The starting design is a 63-residue helical minibinder, modelled against a nuclear transport factor 2 family protein from Oligoflexus.

Target sequence: MSKTPKEIWEIQHNLVLNFDVDQHAELFAEDGVWEFPRAPQGSKVKLEGRDAIREWVIENAKSSQEAGHRVLGYEEIVIHETSDPSVIVVEFDLHGEVTHTGERFRRSYVQVLRVRDGKIVSLRDYFN

Starting design: MPSEMDRLYEAGQRILAAPGDFDEEEVEAVIRGIDRMPPVPGFVRQRRELIRVLERKREARRR

This is the structural model for those sequences.
């Protein structure tokens, strides 16, 4: 049986916590798309295909480690089912820490996730 | 009107286009600004390149 969008969201975020970059990329369909609609004007806002997503996941993991950013967990999770059973909207807070200072930070996200055949075919990532 | 993220990204791009026009403190300030932003492909790449600029400036100062 194929995993639901909610199950895939939970798996993805657990893989982020564990820095499991290869399994994270494998959650996306070969032609899956990850979009960042709120990214700076003039910068890349769309990753097309699993290979591009894999390179991003690797780069982001390295950058986070170099900055000393550690994700502590996800809180205030609200999962909205839609009339399309392949699509959910998830609101959540990421709680993190800067390891060398102990300073805590919080980032709020809204994600629109589409899953087909147990793979992510579209993820739109909104942050504040 | 450009957002704070847009202004920060633009500032980083200016440094990368003409690194000699900016001192170490200016490069460090932009990197700190990026570290406060949500990670997105543009900022992650820009941060990496700005670190290289900073390293080259530090090496040049020691000579």
């Amino acid at each position: 049986m194929s995993k639901t969008p909610k199950e895939i969201w939970e798996i993805q975020h657990n893989l982020v916590l564990n820095f499991d970059v290869d399994q994270h990329a494998e959650l996306f369909a070969e032609d899956g798309v990850w979009e960042f609609p709120r990214a700076p004007q003039g910068s890349k806002v769309k990753l097309e295909g699993r290979d591009a997503i894999r390179e991003w996941v690797i780069e982001n993991a390295k950058s986070s480690q170099e900055a000393g950013h550690r994700v502590l967990g996800y809180e205030e999770i609200v999962i909205h089912e839609t009339s399309d059973p392949s699509v959910i909207v998830v609101e959540f807070d990421l709680h993190g820490e800067v390891t060398h200072t102990g300073e805590r930070f919080r980032r709020s996200y809204v994600q629109v996730l589409r899953v087909r055949d147990g793979k992510i075919v579209s993820l739109r990532d909104y942050f504040n | 009107m450009p957002s704070e993220m847009d202004r920060l990204y633009e500032a980083g791009q200016r440094i990368l286009a003409a690194p000699g026009d900016f001192d170490e403190e200016e490069v460090e300030a932009v990197i700190r600004g990026i570290d406060r932003m949500p990670p997105v492909p543009g900022f992650v790449r820009q941060r990496r390149e700005l670190i290289r600029v900073l390293e080259r400036k530090r090496e040049a100062r020691r000579r």

The binder's first helix lies against a target loop that includes Pro40, Gln41 and Ser43. The end of its second helix and the following loop reach the target's strand residues His69, Arg107 and Phe127, while its third helix meets the target helix bearing Trp56 and Glu59. All structures and effects on binding described here come from prediction, with none measured in a laboratory.

## Mutant 1: position 23

What happens with serine in place of Asp23, in a binder loop?

Prediction: Essentially no change, so the starting design remains the running best. Neither side chain makes lasting contact with the target, which probably explains why removing the charge matters so little.

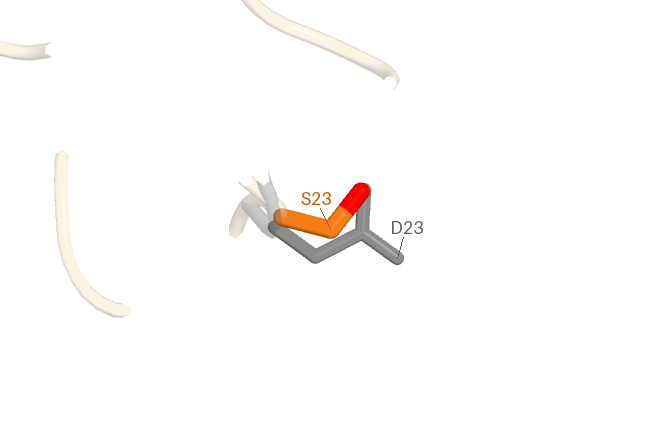
Serine in place of Asp23, with the old side chain gray and the new one orange; target residues, blue in these close-ups, are too distant to appear here. These views use one predicted model apiece and draw its polar contacts as dashes; the description keeps to bonds found in a majority of the models.

## Mutant 2: position 41

How does the binder fare with methionine in place of Pro41, at the start of its third helix?

Prediction: A large loss. Proline nestles against the target's Phe36, Leu47 and Trp56, whereas the mutant cannot be placed with confidence. A compact, rigid ring may both fit this hydrophobic patch and help start the helix.

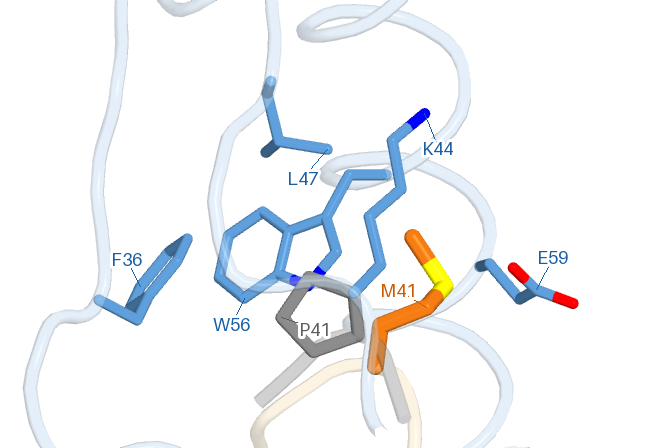
Methionine in place of Pro41, with target Phe36, Lys44, Leu47, Trp56 and Glu59.

## Mutant 3: position 40

What about threonine in place of Val40, in the loop before the binder's third helix?

Prediction: A gain, making this the running best. Threonine keeps valine's contacts with target Ala39 and Phe127 but leaves Phe36. Binder Pro41 now reaches target Lys44 and binder Val44 reaches target Asn60, while binder Arg47 leaves target Ala67. A similarly sized but more polar side chain may let the loop settle differently.

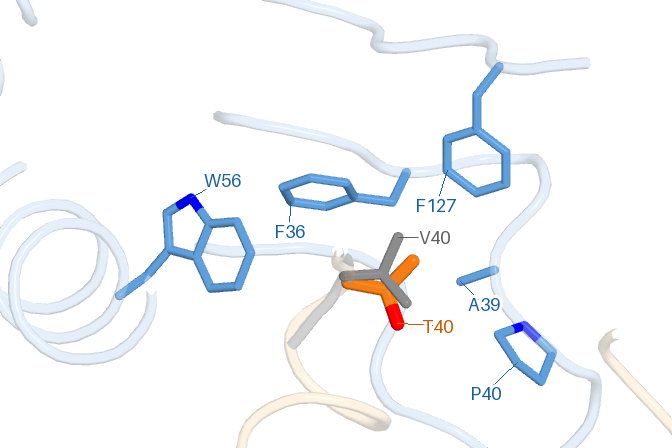
Threonine in place of Val40, with target Phe36, Ala39, Pro40, Trp56 and Phe127.

## Mutant 4: position 9

What follows from glutamine in place of Tyr9, on the binder's first helix?

Prediction: The predicted loss is large. Tyrosine rests on the target's Pro40 and Ser43, but glutamine touches only Pro40, and binder Pro41 slips away from target Lys44. A flexible amide seems a poor replacement for a broad ring against this loop.

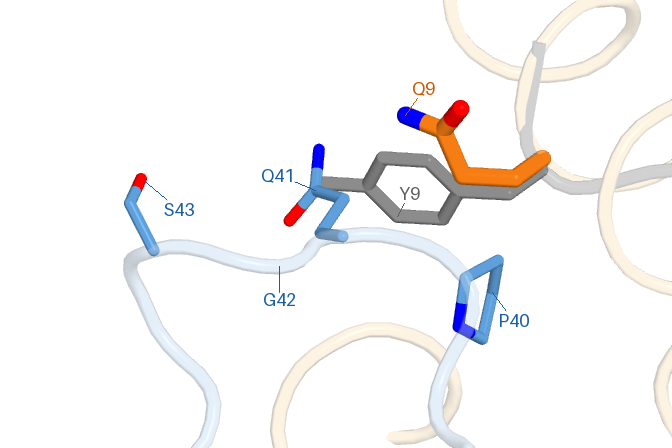
Glutamine in place of Tyr9, with target Pro40, Gln41, Gly42 and Ser43.

## Mutant 5: position 37

Does glutamine in place of Met37, in the loop after the binder's second helix, make a difference?

Prediction: No appreciable one, and methionine stays. Both residues hydrogen-bond to target Arg107 through their backbone, an interaction that need not depend on the side chain.

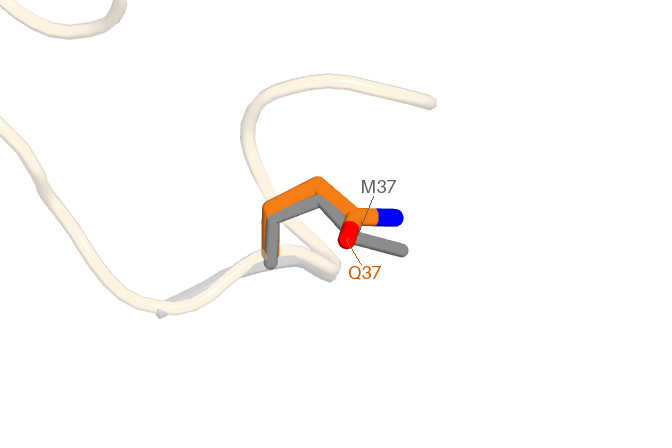
Glutamine in place of Met37, with no target residue near enough to be drawn.

## Mutant 6: position 9

How does the first helix respond to arginine in place of Tyr9?

Prediction: A large loss, with the binder in a different pose. Tyrosine's packing on target Pro40 and Ser43 disappears. Arginine instead forms a salt bridge with target Glu59, close to the like charge of target Lys62. The new ion pair apparently cannot make up for the original fit.

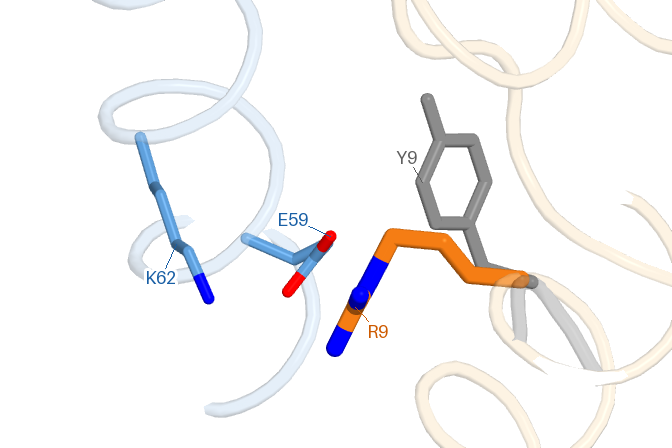
Arginine in place of Tyr9, with target Glu59 and Lys62 and the old binder overlaid on the new pose.

## Mutant 7: position 43

What is the effect of glycine in place of Phe43, in the binder's third helix?

Prediction: This substitution brings a loss. Phenylalanine covers target Pro40, and glycine has no side chain to do so. Binder Tyr9 gains a hydrogen bond to the backbone of target Gly42, but binder Asp6 loses its bond to target Gln41. Glycine's flexibility may also weaken the helix.

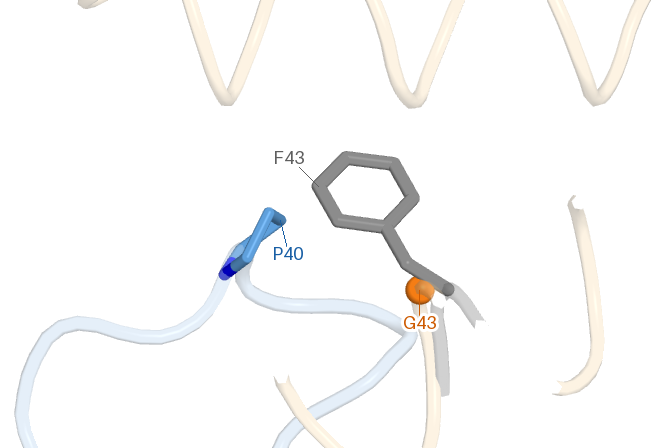
Glycine in place of Phe43, with target Pro40.

## Mutant 8: position 47

Farther along that helix, what comes of tryptophan in place of Arg47?

Prediction: A large loss results. In the running best, arginine forms a salt bridge with target Glu66. Tryptophan trades this for packing on target Ser63, Glu66 and Ala67, and binder Val44 loses touch with target Trp56. Despite added contacts elsewhere, this largely polar site seems to prefer charge to bulk.

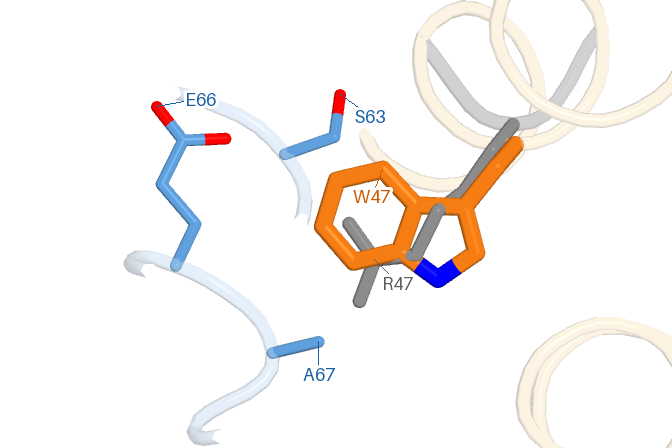
Tryptophan in place of Arg47, with target Ser63, Glu66 and Ala67.

## Mutant 9: position 40

What happens in the binder's loop with serine in place of Thr40?

Prediction: About even, so threonine is kept. Serine holds on to target Phe127 but not Ala39, which binder Met5 now touches. Since serine and threonine fare alike, their shared hydroxyl may be the advantage over valine, although no hydrogen bond from it to the target appears.

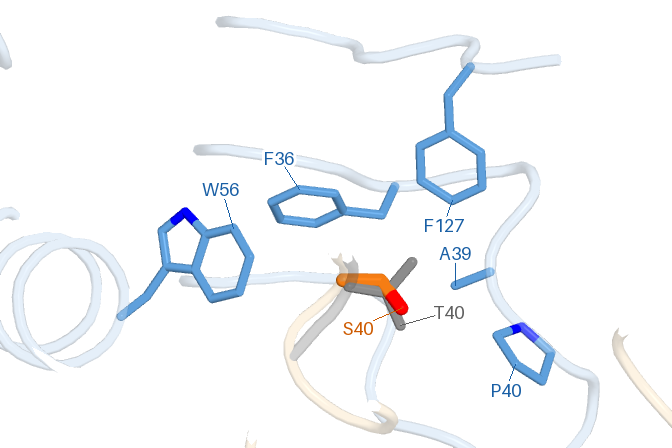
Serine in place of Thr40, with target Phe36, Ala39, Pro40, Trp56 and Phe127.

## Mutant 10: position 43

How does the third helix do with lysine in place of Phe43?

Prediction: A loss. The packing on target Pro40 goes, and lysine's positive charge sits near target Arg107. Repulsion may contribute, but glycine also gives a predicted loss, so the missing ring is the likelier common cause.

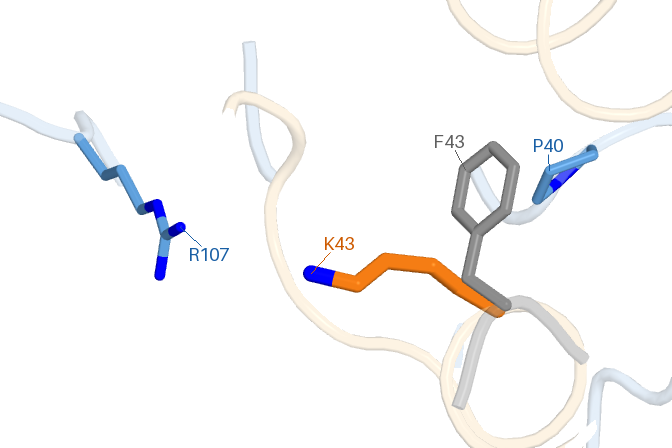
Lysine in place of Phe43, with target Pro40 and Arg107.

## Mutant 11: position 38

What does methionine in place of Pro38 do in the binder's loop?

Prediction: It produces a loss. Proline lies against target Arg107 and Phe127, while methionine extends across target Phe36, Tyr109, Asp125 and Phe127. Meanwhile, binder Arg47 loses its salt bridge with target Glu66. The longer side chain may shift the binder, so touching more residues need not help.

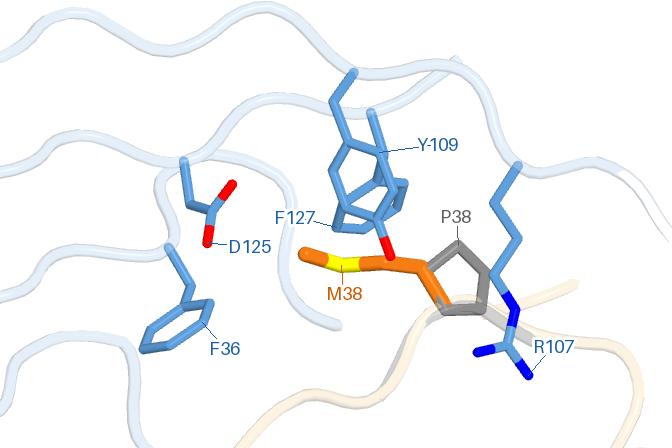
Methionine in place of Pro38, with target Phe36, Arg107, Tyr109, Asp125 and Phe127.

## Mutant 12: position 6

On the binder's first helix, what about glutamate in place of Asp6?

Prediction: The outcome is a loss. Aspartate packs against target Gln41 and hydrogen-bonds to its backbone, whereas glutamate only rests on target Pro40. The charge is unchanged, which suggests that the extra carbon puts the carboxylate out of position.

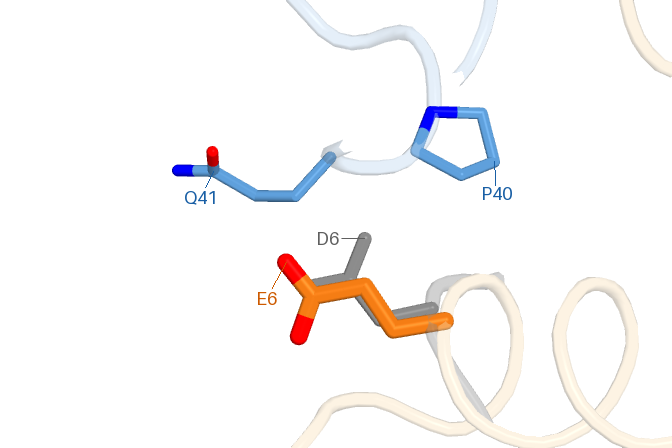
Glutamate in place of Asp6, with target Pro40 and Gln41.

## Mutant 13: position 38

How does the loop take serine in place of Pro38?

Prediction: Little changes, and proline stays. Serine gives up target Arg107 but keeps Phe127, and it both touches and hydrogen-bonds to target Tyr109. Set beside methionine, this suggests that small size matters more here than the proline ring.

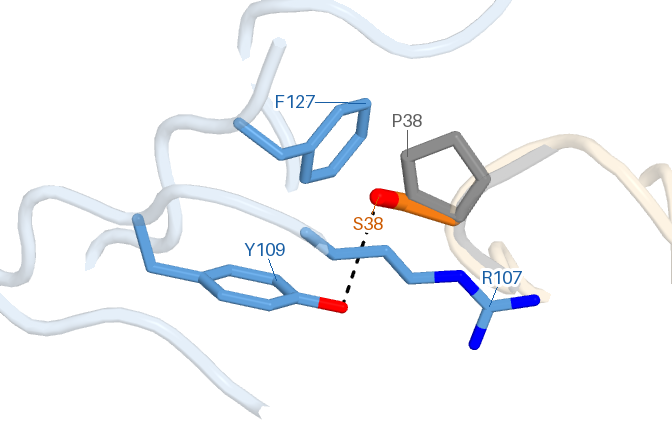
Serine in place of Pro38, with target Arg107, Tyr109 and Phe127.

## Mutant 14: position 9

What is the result of asparagine in place of Tyr9, in the first helix?

Prediction: A loss, though milder than with glutamine or arginine. Asparagine retains target Pro40 but misses Ser43, again pointing to the value of tyrosine's broad ring. The contacts do not clearly explain why the two amides differ.

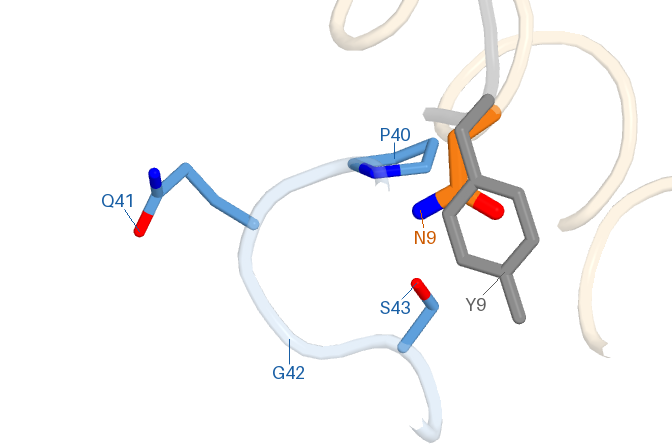
Asparagine in place of Tyr9, with target Pro40, Gln41, Gly42 and Ser43.

## Mutant 15: position 47

What follows from glutamine in place of Arg47, in the third helix?

Prediction: Here there is a loss. A hydrogen bond to target Ser63 replaces the salt bridge with target Glu66, and binder Pro39 leaves target Asn60. Glutamine costs less than tryptophan, but both are neutral, consistent with this site favoring a positive charge.

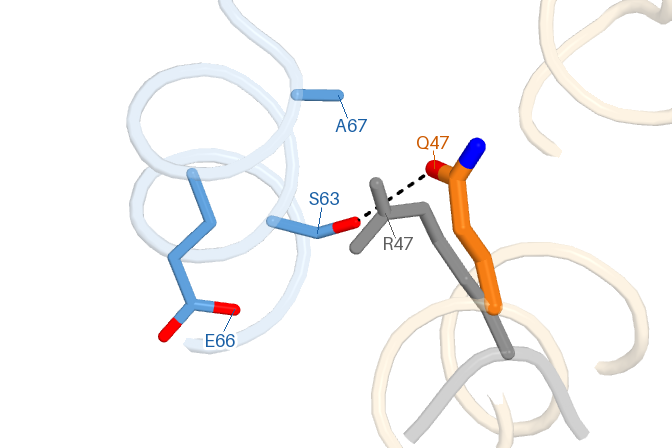
Glutamine in place of Arg47, with target Ser63, Glu66 and Ala67.

## Mutant 16: position 41

How does the start of the third helix fare with phenylalanine in place of Pro41?

Prediction: The loss is large. Proline fits among target Phe36, Lys44, Leu47 and Trp56, but phenylalanine yields no reliable bound arrangement. As with methionine, hydrophobicity alone seems insufficient, and proline's size or backbone constraint probably matters.

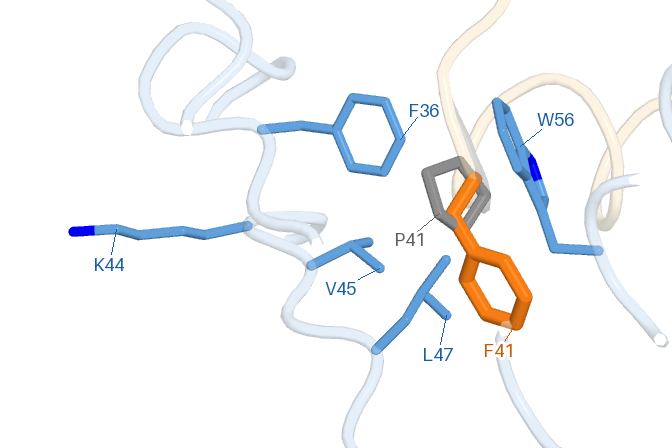
Phenylalanine in place of Pro41, with target Phe36, Lys44, Val45, Leu47 and Trp56.

## Mutant 17: position 45

What comes of phenylalanine in place of Arg45, in the same helix?

Prediction: A gain, and this mutant becomes the running best. Arginine has no lasting contact with the target, whereas phenylalanine lies against target Glu55, Trp56 and Glu59. The ring plausibly covers unused surface on the tryptophan and the glutamates' carbon chains. Binder Pro39 also gains packing and a backbone hydrogen bond with target Trp56, although binder Asp35 loses its backbone bond to target Arg107.

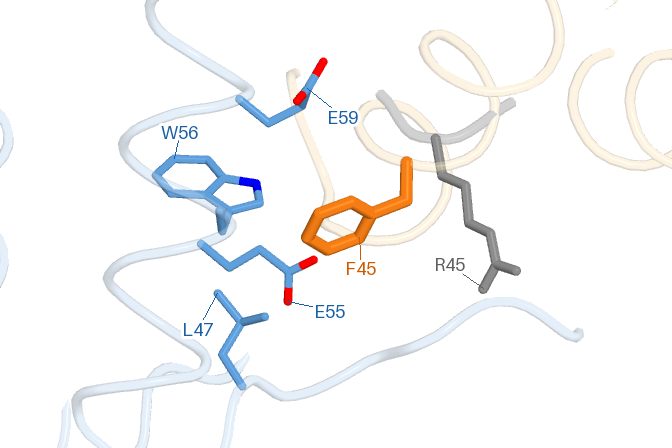
Phenylalanine in place of Arg45, with target Leu47, Glu55, Trp56 and Glu59.

## What this target wants

The best design overall carries threonine in place of Val40 and phenylalanine in place of Arg45. It shows a large predicted gain over the start, with a confidently modelled interface.

Final design: MPSEMDRLYEAGQRILAAPGDFDEEEVEAVIRGIDRMPPTPGFVFQRRELIRVLERKREARRR

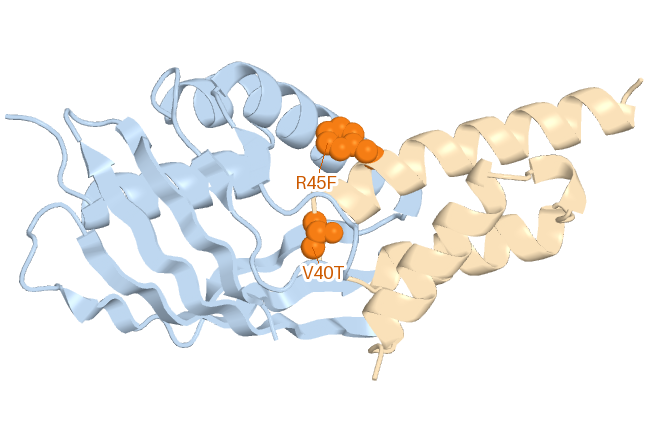
The final complex, with the target pale blue, the binder pale orange and the side chains that differ from the start as orange spheres.

The predictions favor a close fit around the target's Trp56, with proline at binder position 41 and an aromatic ring at 45. Against the target loop from Pro40 to Ser43, they favor the rings of binder Tyr9 and Phe43 and the short carboxylate of binder Asp6. Near target Phe127, small residues suit the binder's loop: proline or serine at 38, and threonine or serine at 40.

The target's acidic helix appears to want positive partners too. Binder Arg47 pairs with target Glu66, and in the final model binder Arg48 pairs with target Glu55 and Glu59, though position 48 is untested. Binder positions 23 and 37 each tolerate the substitution tried.

The predictions argue against larger side chains at binder positions 6, 38 and 41, against removing the rings at 9 and 43, and against neutralizing 47. They favor adding bulk where a residue makes no steady contact yet faces available target surface, as at 45.